# Side-chain changes in a minibinder against a DksA/TraR-type zinc finger protein

Helices and loops at this site place charged, polar and hydrophobic side chains close together, so a binder faces the problem of covering nonpolar surface while accommodating the charges beside it. The target was a zinc finger DksA/TraR C4-type domain-containing protein from Candidatus Moranbacteria, possibly a single domain of it, and the binder was a helical miniprotein of 91 residues. All structures and outcomes here are predictions from a structural model and have not been verified by experiment.

Target sequence: MINQEFLERMQSNLNFRKKSKMNIMKKGGDQALSHSYQDIRRIDFALMRMKQKQYGLCTNCGCIIEEARLEIIPETPFCSDCAKAIECH

Starting binder: SPYSTKEIQAIQVIFDVLSDKLNMSFEQLGDLFLRFAASKDPEIKKLSKEFVDTALEFAKAFDADDPKAEELLKKGAELFEKLIEILRAQQ

This is the structural model for those sequences.
Amino acid sequence: MINQEFLERMQSNLNFRKKSKMNIMKKGGDQALSHSYQDIRRIDFALMRMKQKQYGLCTNCGCIIEEARLEIIPETPFCSDCAKAIECH
Amino acid sequence: SPYSTKEIQAIQVIFDVLSDKLNMSFEQLGDLFLRFAASKDPEIKKLSKEFVDTALEFAKAFDADDPKAEELLKKGAELFEKLIEILRAQQ
Repeated sequence: MINQEFLERMQSNLNFRKKSKMNIMKKGGDQALSHSYQDIRRIDFALMRMKQKQYGLCTNCGCIIEEARLEIIPETPFCSDCAKAIECH
Repeated sequence: SPYSTKEIQAIQVIFDVLSDKLNMSFEQLGDLFLRFAASKDPEIKKLSKEFVDTALEFAKAFDADDPKAEELLKKGAELFEKLIEILRAQQ
């Protein structure tokens, strides 16, 4: 499905971004933005799917998520088609 | 991949800035970028290249602790906002 080298690059990206966002939230106090918190939840979900060997499969339709899409949005649970469909509602 | 790791990281930082400013999710911004990168419209292609080039310059300035990094980050965000405006005007 997704080769190991690509998976490791995505995991490294997610871990780095999570660490950065957690550091910002700890310093934000009462002013921490809810989307930063939701970003961490999405990152954690993607990391969990990596452990379950399900990373790269769209959670809505089961299709393989495009690698070009994963490089830009590593935490996305959706292929491009499903992401568009969800956006239109 | 047509983008280096440094380019991707810089683009993602710009998305975090825009997510706050525009009240848009990271995924929405990523989807727009992928759409701009695949566009055949000459204006969108030109601005998409400028955006990626600016993101790379931002990453270089940031790594060097160059105070110019803040200006480049703002320029990158403004270029992406312009791309969004062009797309919306075509709808």

Each mutant was made from, and compared with, the best design so far, called the parent. Changes always refer to binder positions.

## Helix 1 and peripheral positions

The first mutant combined V to H at position 17, in helix 1, with F to Y at position 62, in helix 3. Neither original residue had a steady contact with the target. The modelled interface improved, and this mutant became the parent. The new side chains made no steady contact either, so the contacts did not explain the gain.

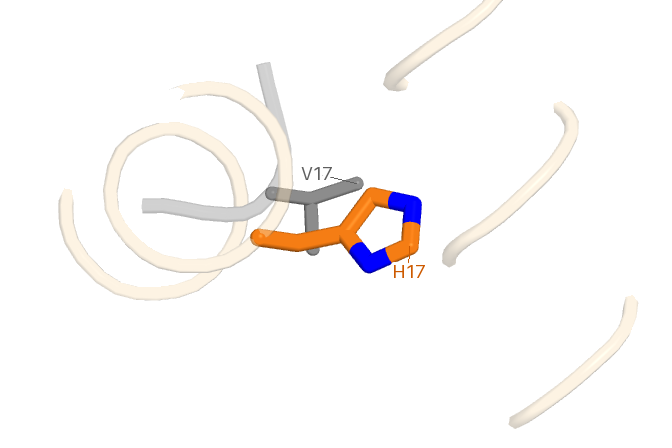
V to H at position 17, with no target residue near enough to draw; close-ups show old side chains in gray, new ones in orange and target residues in blue. Dashes in these pictures mark polar contacts in a single prediction; the text counts only contacts that most of the models share.

S to E at position 19 replaced a helix 1 serine that only grazed target H35. This improved the modelled interface, and the change was carried forward. E19 formed a salt bridge with target K21, packed against target H35 and made a backbone hydrogen bond with it. The longer, acidic side chain probably gained enough from reaching the lysine to outweigh repulsion from nearby target D39.

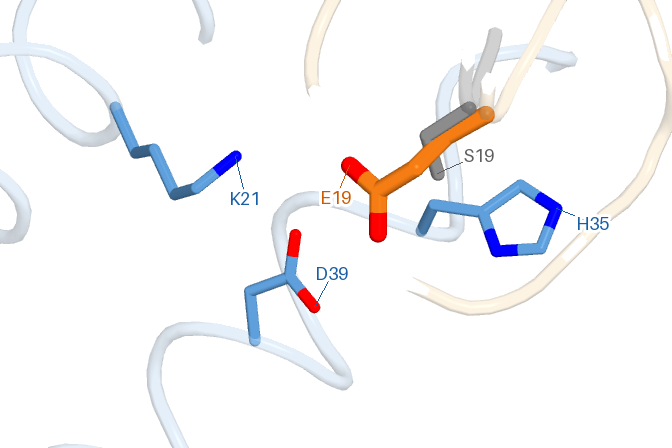
S to E at position 19, with target K21, H35 and D39.

E to N at position 19 was paired with N to Y at position 23, in the following loop. The glutamate had engaged target K21 and H35, and the asparagine had hydrogen-bonded to H35. The modelled interface deteriorated sharply. Y23 contacted target S34 and H35, while N19 retained only packing on H35. Loss of the salt bridge was a plausible cause, although the tyrosine may have contributed.

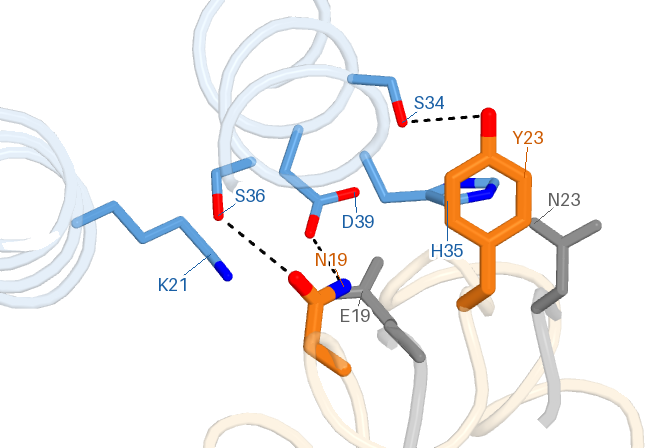
E to N at position 19 and N to Y at position 23, with target K21, S34, H35 and D39.

Q to D at position 90 altered a helix 4 residue with no steady target contact. The modelled interface was essentially unchanged, and the parent was kept. The aspartate was presumably too distant for its charge to matter.

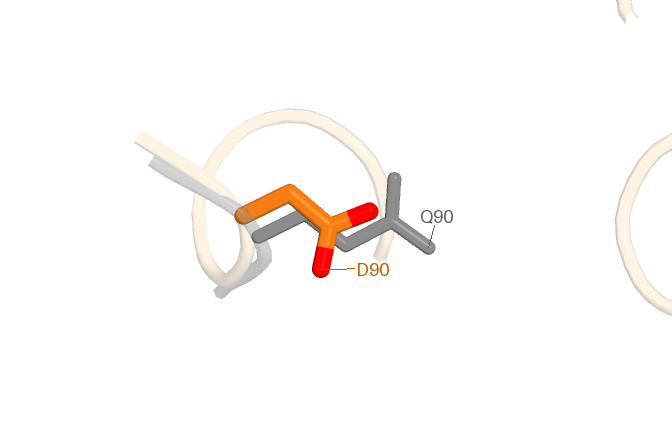
Q to D at position 90, with no target residue near enough to draw.

## Helix 2 and other helical positions

F to H at position 26 replaced a helix 2 ring that lay against target R17, I73 and E75. The modelled interface deteriorated. Histidine packed on R17 and hydrogen-bonded to it, and binder D20 gained contact with target A32, but position 26 no longer reached I73 or E75. A larger, nonpolar ring apparently spanned this surface better.

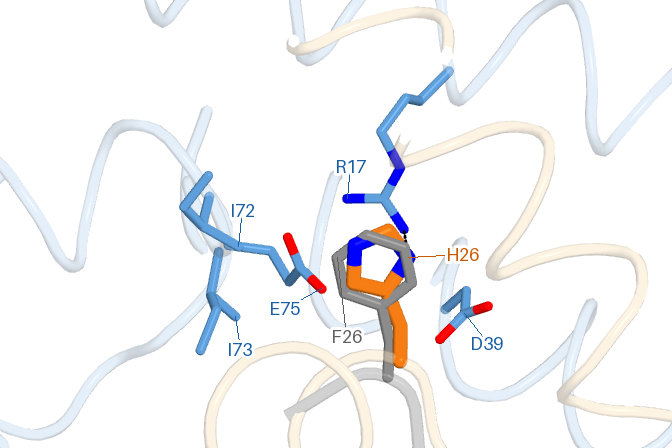
F to H at position 26, with target R17, I73 and E75.

E to K at position 78 reversed a charge in helix 4, where the glutamate had no lasting contact with the target. No appreciable difference in the modelled interface followed, and the change was not retained. The lysine likewise stayed clear of the target.

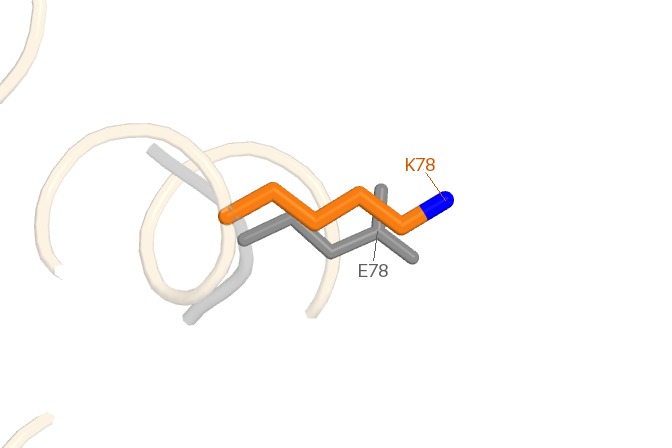
E to K at position 78, with no target residue near enough to draw.

I to M at position 8, in helix 1, accompanied F to K at position 33, in helix 2. The old residues had packed on target E71 and I72, respectively. A large deterioration of the modelled interface followed. The binder shifted, M8 barely reached the target, and binder Q12 and E19 lost hydrogen bonds. K33 still touched I72 but brought a positive charge near target R17. Repulsion and looser packing could each have contributed.

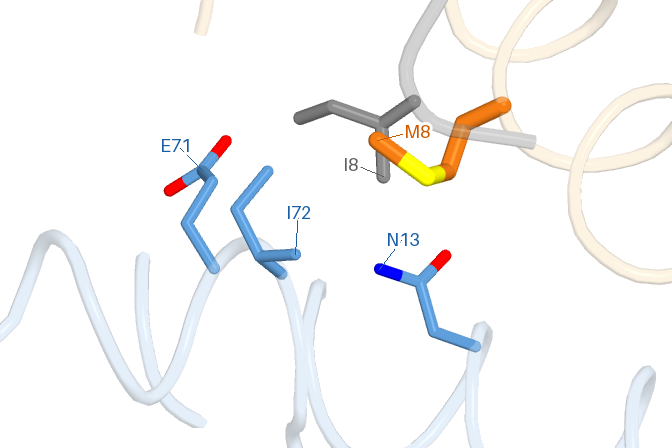
I to M at position 8, with target N13, E71 and I72.

L to D at position 34 exchanged a helix 2 leucine that rested on target R69 and I72. The modelled interface deteriorated markedly. Aspartate formed a salt bridge with R69 but lost I72, and binder F26 came away from target I73 and E75. The new ion pair probably could not repay the cost of putting a carboxylate against a hydrophobic patch.

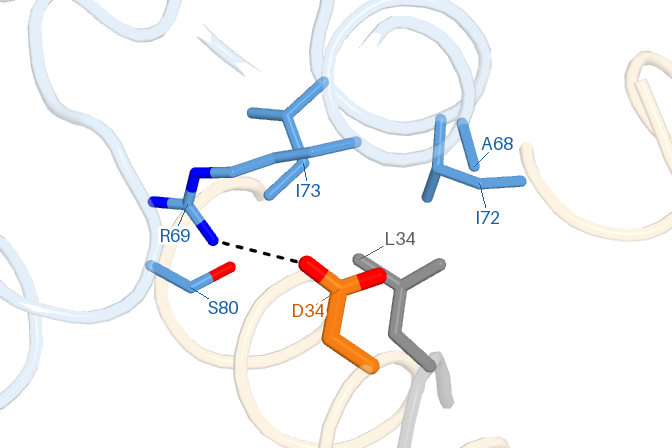
L to D at position 34, with target A68, R69, I72 and I73.

## Helix 1, the connecting loop and helix 2

D to L at position 16 and E to H at position 19 replaced the helix 1 acids that formed salt bridges with target K21, both close to target D39. In this mutant the modelled interface deteriorated severely. L16 packed on target S20 and K21, H19 on target H35, and binder F26 lost part of its packing. Leaving K21 without an acidic partner probably cost more than was gained by easing repulsion from D39.

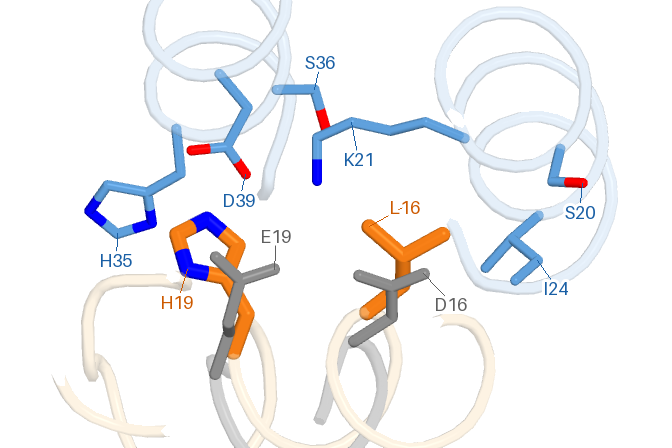
D to L at position 16 and E to H at position 19, with target S20, K21, H35 and D39.

Q to L at position 12 was combined with M to W at position 24. The helix 1 glutamine had hydrogen-bonded to target N13 and the backbone of target I72, whereas the loop methionine merely brushed target H35. The modelled interface deteriorated. L12 packed on target R17, and W24 remained marginal. Binder Q9 and V13 found new contacts, which perhaps failed to make up for hydrogen bonds that a leucine side chain cannot form.

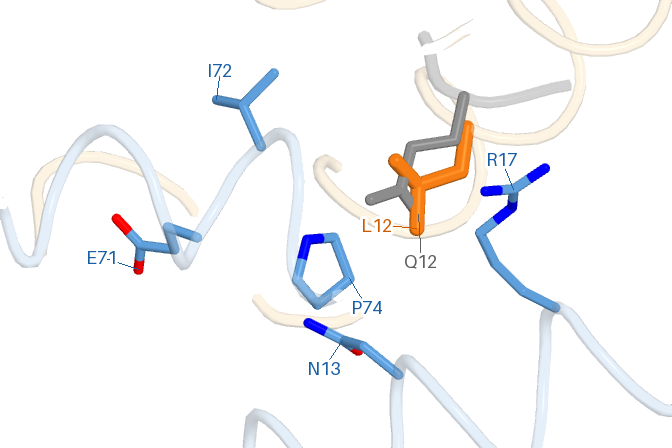
Q to L at position 12, with target N13, R17 and I72.

I to Q at position 8 came with D to V at position 31, in helix 2. The isoleucine had packed on target E71, and the aspartate had formed a salt bridge with target R69. Together they caused the modelled interface to deteriorate. Q8 still lay against E71, V31 scarcely touched the target, binder Q12 rearranged, and binder E19 and N23 lost hydrogen bonds with target H35. The disturbance could not be assigned to either change.

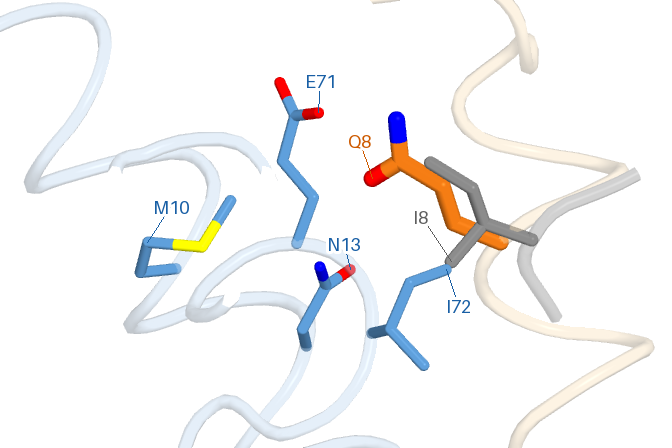
I to Q at position 8, with target N13, E71 and I72.

M to L at position 24 varied the loop residue that brushed target H35. The modelled interface stayed about the same, so the parent stood. Leucine made equally little contact, suggesting that the target asked little of this side chain.

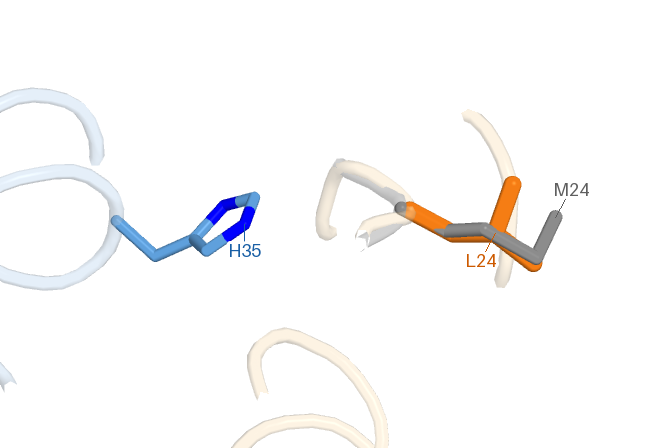
M to L at position 24, with target H35.

M to Q at position 24, at the fringe of target H35, was joined by F to M at position 33, where the ring had covered target I72. The result was a deterioration of the modelled interface. Q24 remained peripheral, M33 made no steady contact, and binder D20 hydrogen-bonded to H35 in place of E19 and N23. Lost packing on I72 was a likely factor, although a polar residue at 24 may also have unsettled the loop.

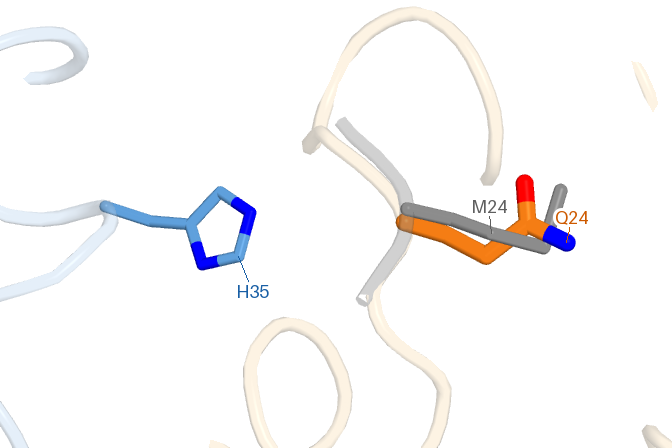
M to Q at position 24, with target H35.

Q to L at position 12 recurred alongside D to L at position 20, also in helix 1. The glutamine had bonded to target N13 and I72, while the aspartate lightly touched target A32 through H35. Here the modelled interface deteriorated. L12 again lay on target R17, and L20 packed on A32 and H35, but binder E19 lost its backbone hydrogen bond. Both mutants carrying L12 fared poorly, which implicated the loss of glutamine without isolating it.

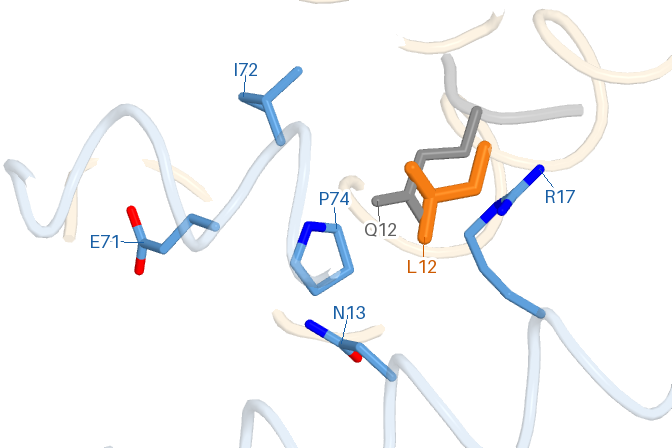
Q to L at position 12, with target N13, R17 and I72.

D to A at position 31 removed the helix 2 carboxylate paired with target R69. The modelled interface held roughly steady, and the change was not adopted. Alanine only skimmed target R69 and I73. The salt bridge thus appeared dispensable, perhaps because binder E27 also paired with that arginine.

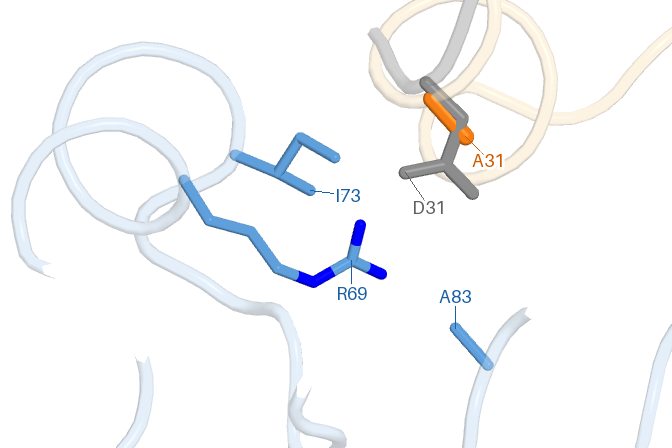
D to A at position 31, with target R69, I73 and A83.

D to W at position 16 replaced a helix 1 partner of target K21. The modelled interface deteriorated greatly. Tryptophan packed on target R17, S20 and K21, but the salt bridge was gone and binder E19 lost its hold on target H35. The missing charge, the added bulk or both were probably responsible.

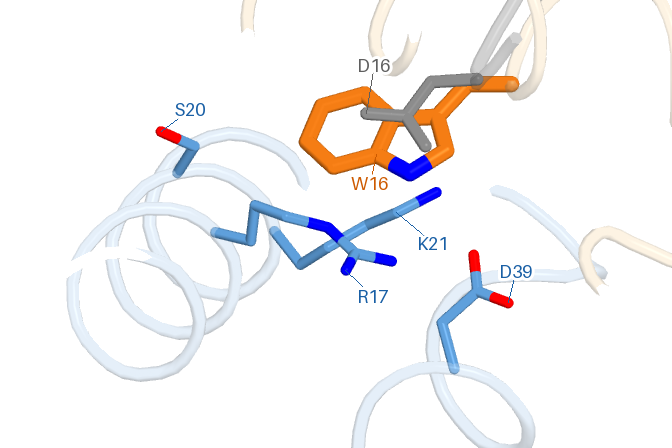
D to W at position 16, with target R17, S20, K21 and D39.

## The assembled interface

The best design was the second mutant, which carried H17, E19 and Y62. Its modelled interface was confidently predicted and greatly improved over the start.

Final binder: SPYSTKEIQAIQVIFDHLEDKLNMSFEQLGDLFLRFAASKDPEIKKLSKEFVDTALEFAKAYDADDPKAEELLKKGAELFEKLIEILRAQQ

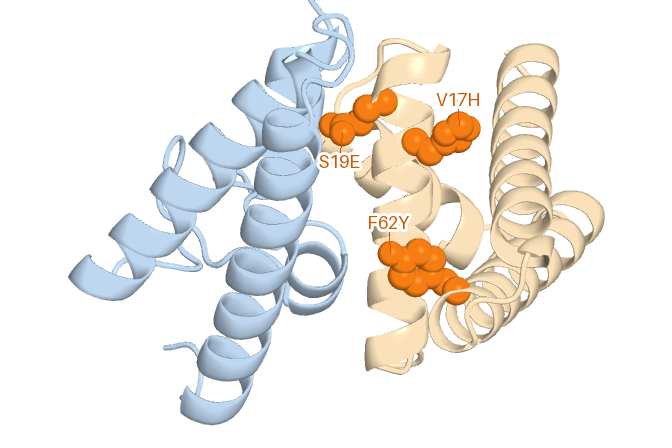
The final complex, with the target in pale blue, the binder in pale orange and side chains that differ from the start as orange spheres.

The predictions favored acids at binder positions 16 and 19 facing target K21, despite the nearby D39. They also favored hydrophobic side chains over target I72 and I73, namely F26, L34 and, less certainly, F33. Paired changes supported keeping I8 against target E71, a hydrogen-bonding Q12 beside target N13 and the I72 backbone, and N23 at target H35. Binder E27, which formed salt bridges with target R42 and R69, was never varied. Positions 24, 31, 78 and 90 each tolerated a replacement. The modelled interface argued against trading the acids at K21 for neutral packing, or hydrophobic cover on helix 2 for polar or charged groups, even when these made a new hydrogen bond or salt bridge.